Client: The target is a DUF4352 domain-containing protein from Flavobacteriales: MRGPILHIKLFTISLLLFSFTSLSNESKWNLIYQSDEVTIETKNHNCDFSDAYDQEFIFLRITNLTNSSLSLSYYLELWYDNECINCENKKPEYEKSFNLNARETIISDCINKSNESKIFVKFSLPLSKMPGVNKIVKLTNFELKNISLKYD

The starting minibinder is: MKISEEAIERVEEIIEYLEKEASGESFIVIFARVMLRLSNFDEEGIFELMFELQSIDYDENEPKKGIKKILKILKEFLKYYR

In silico complex, binder last:
Amino acid sequence: MRGPILHIKLFTISLLLFSFTSLSNESKWNLIYQSDEVTIETKNHNCDFSDAYDQEFIFLRITNLTNSSLSLSYYLELWYDNECINCENKKPEYEKSFNLNARETIISDCINKSNESKIFVKFSLPLSKMPGVNKIVKLTNFELKNISLKYD
Amino acid sequence: MKISEEAIERVEEIIEYLEKEASGESFIVIFARVMLRLSNFDEEGIFELMFELQSIDYDENEPKKGIKKILKILKEFLKYYR
């Protein structure tokens, strides 16, 4: 007799697929983390501060899928020019924490400092307009490590 | 143009980092940390500072020279705004 068909593996495969999205996905929101409790999405966004000082960021969109208040935390690992700036000797300044009301979505914005979710990528000026510069600092990868949730 | 007290403190902390802790690390790591620490401010003077820092000329084989250039720019910024 054949046993029942197990559908449990479909859920775990979905989670693994979402882990691969990190940088430079066009102007669309890309899902990078999904659990029963939260989603985390990213996109590249150009903040128009002025003609000379426009900057590109990775914006986060974080959604509480539950009817309860949650605290979300993770450690943000960052690579600039392919070098990790904070993988060793973890520092508290790269620990991120957010309080999410029931069903709340928080989104990065260009101005609001209290929402520290956005990630600096680069200035939007082309390298050719910066004579004498041998390298431009540019975000080349990031990871959200040790994602942790607490019910409030 | 005004710069917040919080931004002034951040620039002072970056100077202390460069003077005390930056020895032995690659220039790219040091520079990226400086830029990242400034990127949380939506203030025109900080945008100008970040732009000036990205315009410096440096040699990866002489990271101490690059650090001195960063320090000069940061100290001149504080002299202007403090």

Consultant: Every structure and outcome here reflects a computed view of the interface, not a laboratory measurement.

Client: Binder A32, in helix 2, rests against target Y80. Is A32->L tolerated without loss of predicted affinity?

Consultant: No, predicted affinity falls sharply. No reliable binding arrangement emerges, probably because leucine needs more room than this spot offers.

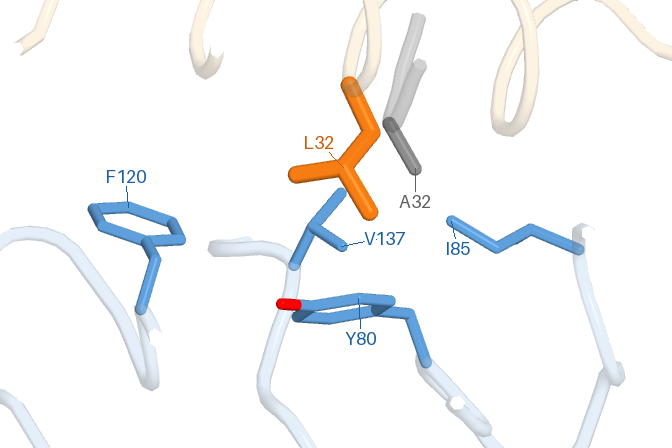
A32->L is shown with target Y80, I85, F120 and V137, with the old side chain gray, the new one orange and target residues blue. Here and below, any dashes link polar atoms that lie close in one sampled model; the text goes by what most predictions agree on, which may be fewer bonds.

Client: Binder M50, in helix 3, touches target F120 and F123. Does M50->F make a better or worse predicted binder?

Consultant: A better one, and it becomes the running best. F50 keeps only target F123, while binder L36 picks up target F120 and binder N40 reaches target Q55 and F57. An aromatic ring may suit the neighboring F123 better.

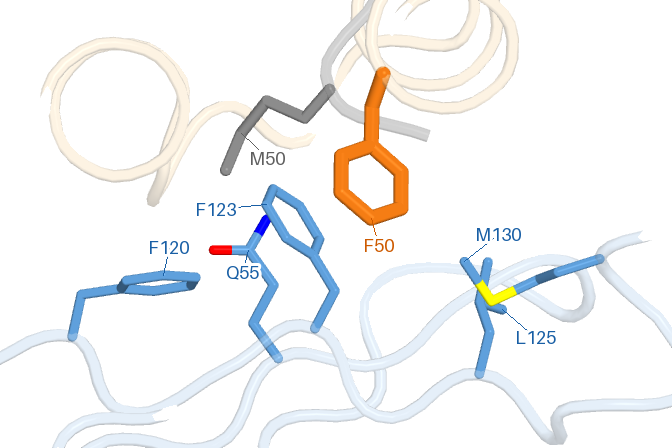
M50->F is shown with target F120, F123 and L125.

Client: Binder I28 touches target E83 and K135, binder E43 forms a salt bridge with target K113, and binder F50 meets target F123. Would you keep or drop I28->Q + E43->N + F50->Y?

Consultant: Drop it; predicted binding suffers badly. Q28 hydrogen-bonds to target D81's backbone and Y50 retains its partner, but N43 loses the salt bridge. That loss or the added hydroxyl could be costly, though neither is isolated.

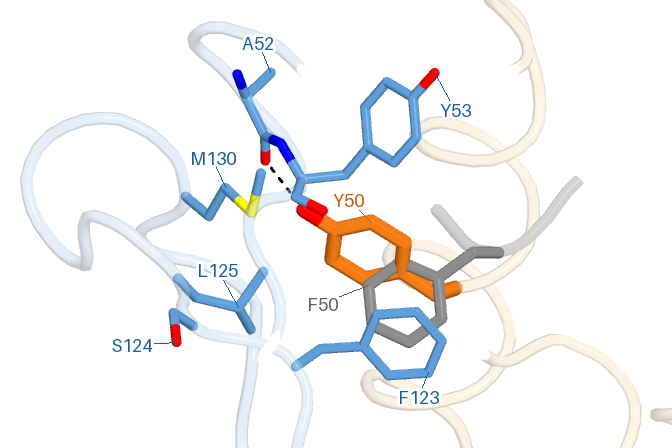
F50->Y is shown with target Y53, F123 and L125.

Client: Binder R10, in helix 1, has no lasting target contact, while V29, in helix 2, touches target E83 and I85. Is R10->H + V29->A a predicted gain in affinity?

Consultant: No, it reduces predicted affinity. H10 remains unengaged and A29 keeps only target I85, so thinner packing is a plausible cause.

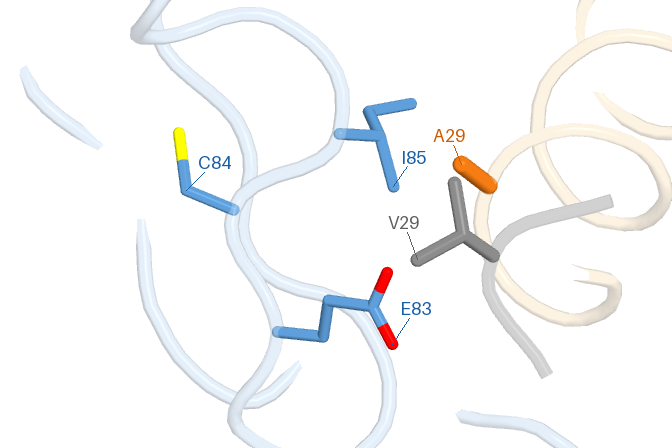
V29->A is shown with target E83, C84 and I85.

Client: Binder Q54, in helix 3, only grazes target F123 and the loop around V133. Is Q54->A an upgrade over the running best?

Consultant: Yes, it's a predicted upgrade and carries forward. A54 makes backbone-to-backbone hydrogen bonds with target N134 and K135. A smaller side chain may let that loop settle closer.

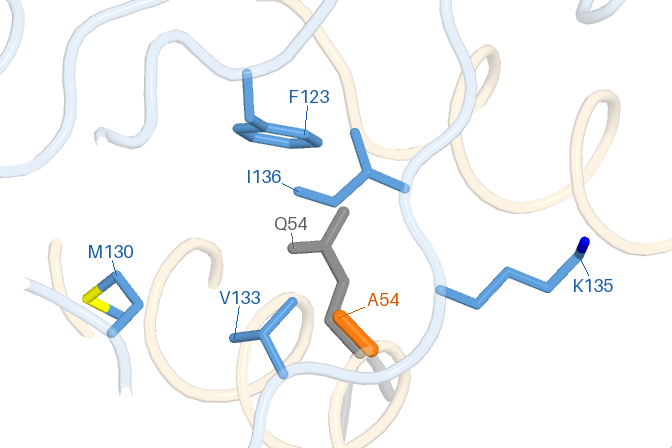
Q54->A is shown with target F123, V133 and K135.

Client: Binder L36 touches target Y94 and F120. In the binder's loop, N40 hydrogen-bonds to target Q55 and K118 and touches F57, while D42 meets target F49. Does L36->F + N40->W + D42->V improve binding over the running best?

Consultant: No, predicted binding declines steeply, with no dependable placement on the target. The larger rings may crowd the interface, but the mutations cannot be judged separately.

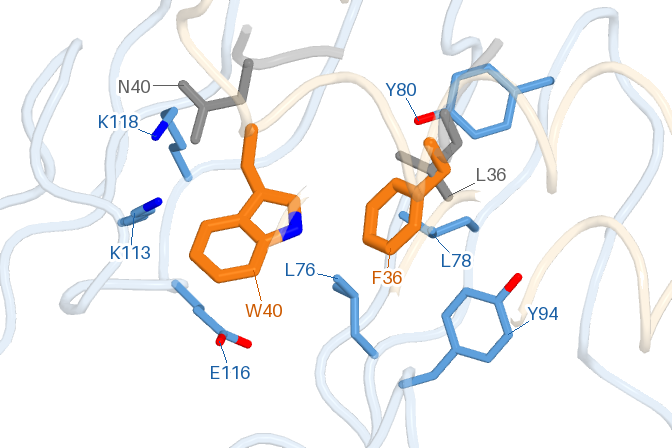
L36->F + N40->W is shown with target Y94, K113 and K118.

Client: Binder D42 touches target F49, and binder D57, in helix 3, brushes target N134. Is D42->P + D57->Y tolerated without loss of affinity?

Consultant: Yes, and predicted affinity even improves, so both carry forward. P42 still meets target F49, Y57 lies against target V137, and binder M35 gains target Y80 and F120. Broader hydrophobic packing probably helps.

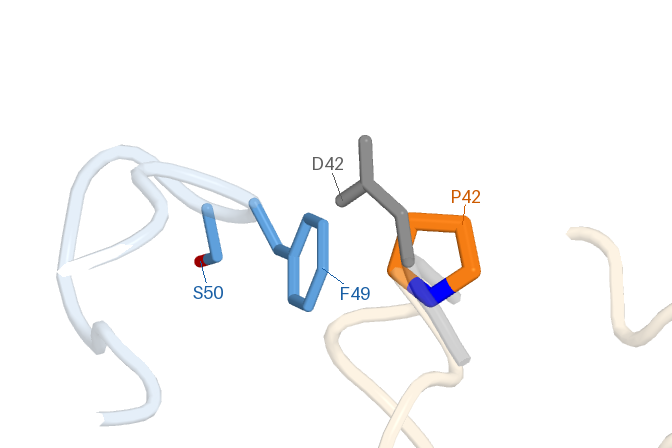
D42->P is shown with target F49 and S50.

Client: Binder R37 forms a salt bridge with target E93, binder E44 skims target S50 and Y53, and binder D59 has no regular partner. Does R37->K + E44->R + D59->H make a better or worse binder?

Consultant: A better predicted binder, and the new running best. K37 preserves the bridge, R44 skims target A52 and Y53, and H59 hydrogen-bonds to target P131's backbone. That bond or the reduced negative charge may contribute.

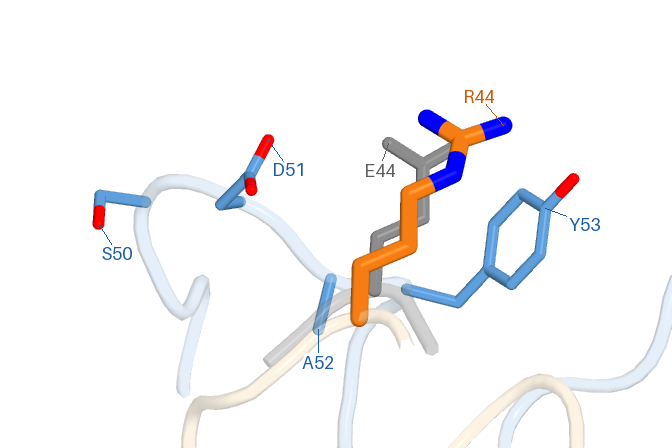
E44->R is shown with target S50, A52 and Y53.

Client: Binder Y57 leans on target V137. Would you keep or drop Y57->N?

Consultant: Drop it; predicted binding suffers. N57 holds no stable contact, and binder I28 and M35 lose some packing too. The large ring seems to support this hydrophobic patch in a way a short polar group cannot.

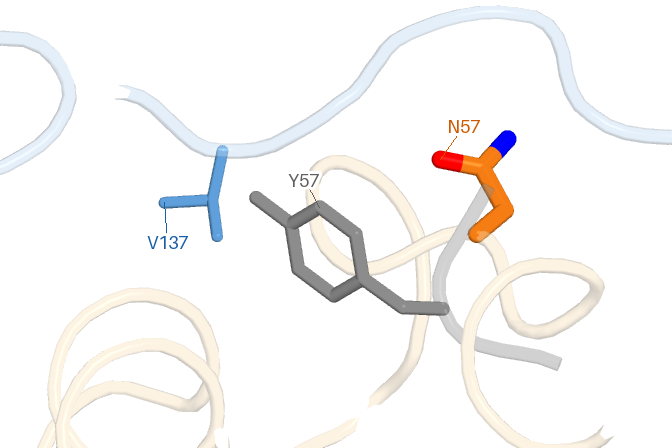
Y57->N is shown with target V137.

Client: Binder I28 touches target E83 and V137, binder F50 meets target F123 and L125, and binder Y57 also touches V137. Is I28->T + F50->M + Y57->N a gain-of-affinity mutant?

Consultant: No, it greatly reduces predicted affinity, and the binder shifts position. T28 keeps only target E83, M50 meets target Q55, F120 and F123, and N57 grazes target V133. Removing both rings probably hurts, consistent with the single mutants at those positions.

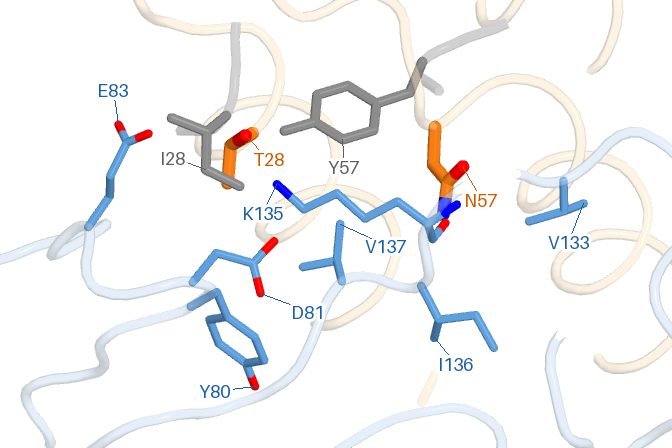
I28->T + Y57->N is shown with target E83, V133 and V137.

Client: Binder I28 and Y57 share target V137, and binder K37 pairs with target E93. Is I28->T + K37->R + Y57->N an upgrade?

Consultant: No, it's a large predicted downgrade. R37 keeps the salt bridge, but neither T28 nor N57 reaches target V137. Losing that packing may matter, though the contacts don't explain the size of the drop.

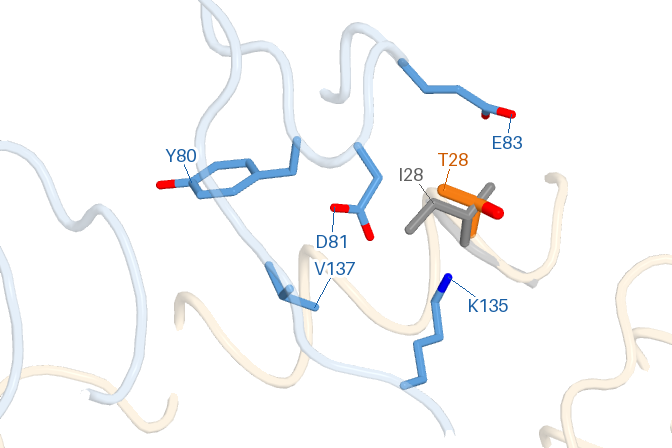
I28->T is shown with target Y80, E83 and V137.

Client: Binder R44 skims target A52 and Y53, and binder F51 covers target L125, K129 and M130. Binder Y58 touches target M130, V133, I136 and V137, hydrogen-bonding to V137's backbone. Does R44->N + F51->D + Y58->F improve binding?

Consultant: No, predicted binding declines sharply. N44 is unengaged, D51 only brushes target Y53 and M130, and F58 meets target V133, K135 and I136 without the hydrogen bond. Both the missing hydroxyl and a charge beside hydrophobic residues are plausible causes.

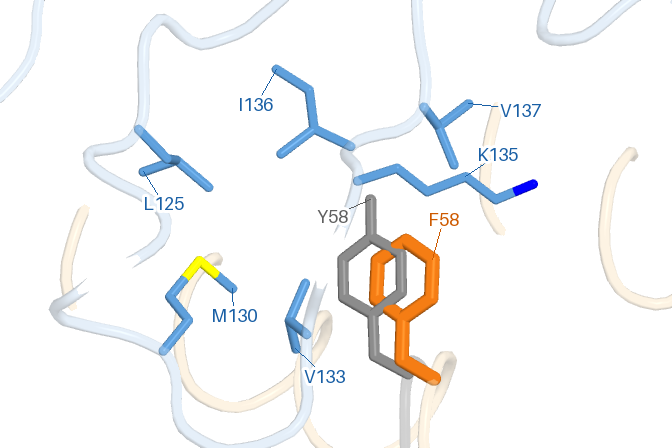
Y58->F is shown with target M130, V133, I136 and V137.

Client: In helix 2, binder F27 has no persistent contact and F31 touches target V137. Is F27->E + F31->L tolerated without loss of affinity?

Consultant: No, predicted affinity drops. E27 stays unengaged and L31 retains target V137, but binder I28 and Y57 lose it. One or both phenylalanines may help position these neighbors.

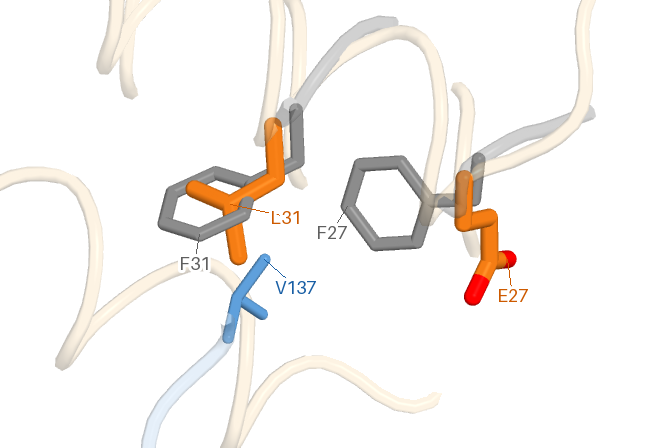
F27->E + F31->L is shown with target V137.

Client: Binder R33 touches target I85 and bonds to its backbone, binder N40 hydrogen-bonds to target Q55, K113 and K118, and binder Y58 grips the target loop around I136. Does R33->L + N40->S + Y58->L make a better or worse binder?

Consultant: A much worse predicted binder, with no convincing bound arrangement. Replacing these hydrogen-bonding residues together probably removes several anchors, though their individual importance is unclear.

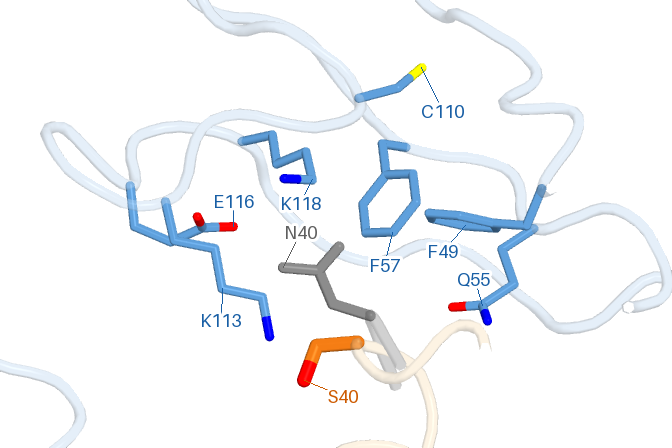
N40->S is overlaid on the earlier design's pose, with target Q55, F57, K113 and K118.

Client: Binder I28 touches target E83 and V137. Would you keep or drop I28->T alone?

Consultant: Either way; predicted binding hardly shifts, and the running best retains I28. T28 loses target V137, while binder S26 and V29 gain contacts with target E83, which may compensate.

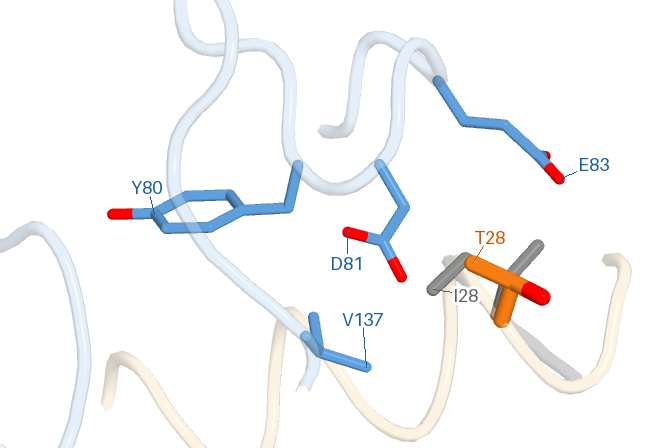
I28->T is shown with target D81, E83 and V137.

Client: Binder F41's backbone bonds to target Q55, binder F47 touches target Y53 and F123, and binder F50 meets target F123 and L125. Is F41->K + F47->M + F50->Y a gain-of-affinity mutant?

Consultant: No, predicted affinity is greatly reduced. K41 disengages, M47 keeps its partners, and Y50 loses target L125. Binder N40 also loses its bonds to target K113 and K118, suggesting a disturbed loop. Tyrosine at 50 is again suspect, but is not isolated.

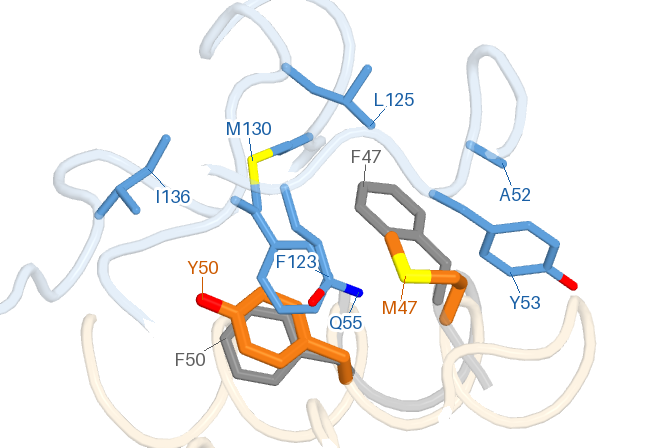
F47->M + F50->Y is shown with target Y53, F123 and L125.

Client: Binder P42, in the loop, rests on target F49. Is P42->S an upgrade over the running best?

Consultant: No, it's a predicted sideways move, so P42 stays. S42 also touches target F49, suggesting that proline's rigidity is unnecessary here.

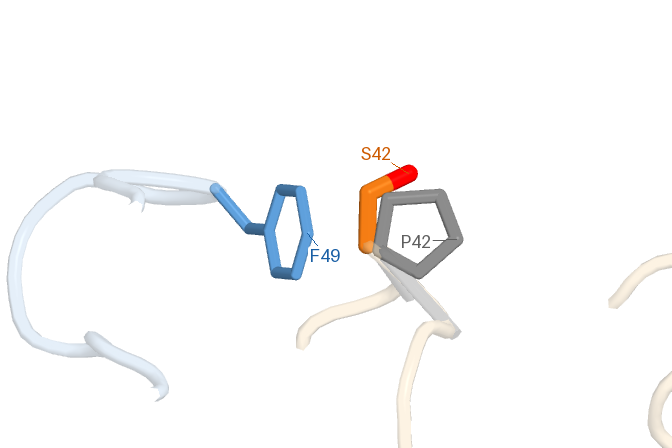
P42->S is shown with target F49.

Client: Which design is best overall?

Consultant: The one carrying R37->K + D42->P + E44->R + M50->F + Q54->A + D57->Y + D59->H. It is predicted to bind far better than the start, with a confidently modelled interface: MKISEEAIERVEEIIEYLEKEASGESFIVIFARVMLKLSNFPERGIFELFFELASIYYHENEPKKGIKKILKILKEFLKYYR

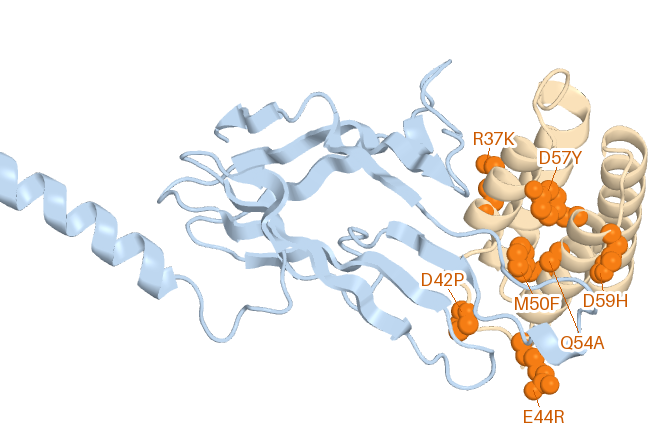
The final complex shows the target in pale blue and the binder in pale orange, with side chains that differ from the start as orange spheres.

Client: What does this target want from a binder?

Consultant: The predictions favor aromatic side chains along binder helix 3, facing the target's hydrophobic residues from F123 to V137. Single mutants support phenylalanine at 50, tyrosine at 57 and a small alanine at 54. Binder F51 and Y58 also look important, though that evidence comes from combined mutations.

In binder helix 2, they favor a small A32 against target Y80, hydrophobic residues at 29, 31, 35 and 36, and a retained positive charge at 37 facing target E93. Binder R33 and the loop at N40 and F41 supply hydrogen bonds worth preserving, while position 28 accepts threonine and 42 accepts serine.

The predictions disfavor bulk at binder position 32 and a short polar residue at 57. Less certainly, they argue against larger rings at 36 and 40, a hydroxyl at 50 and an acid at 51.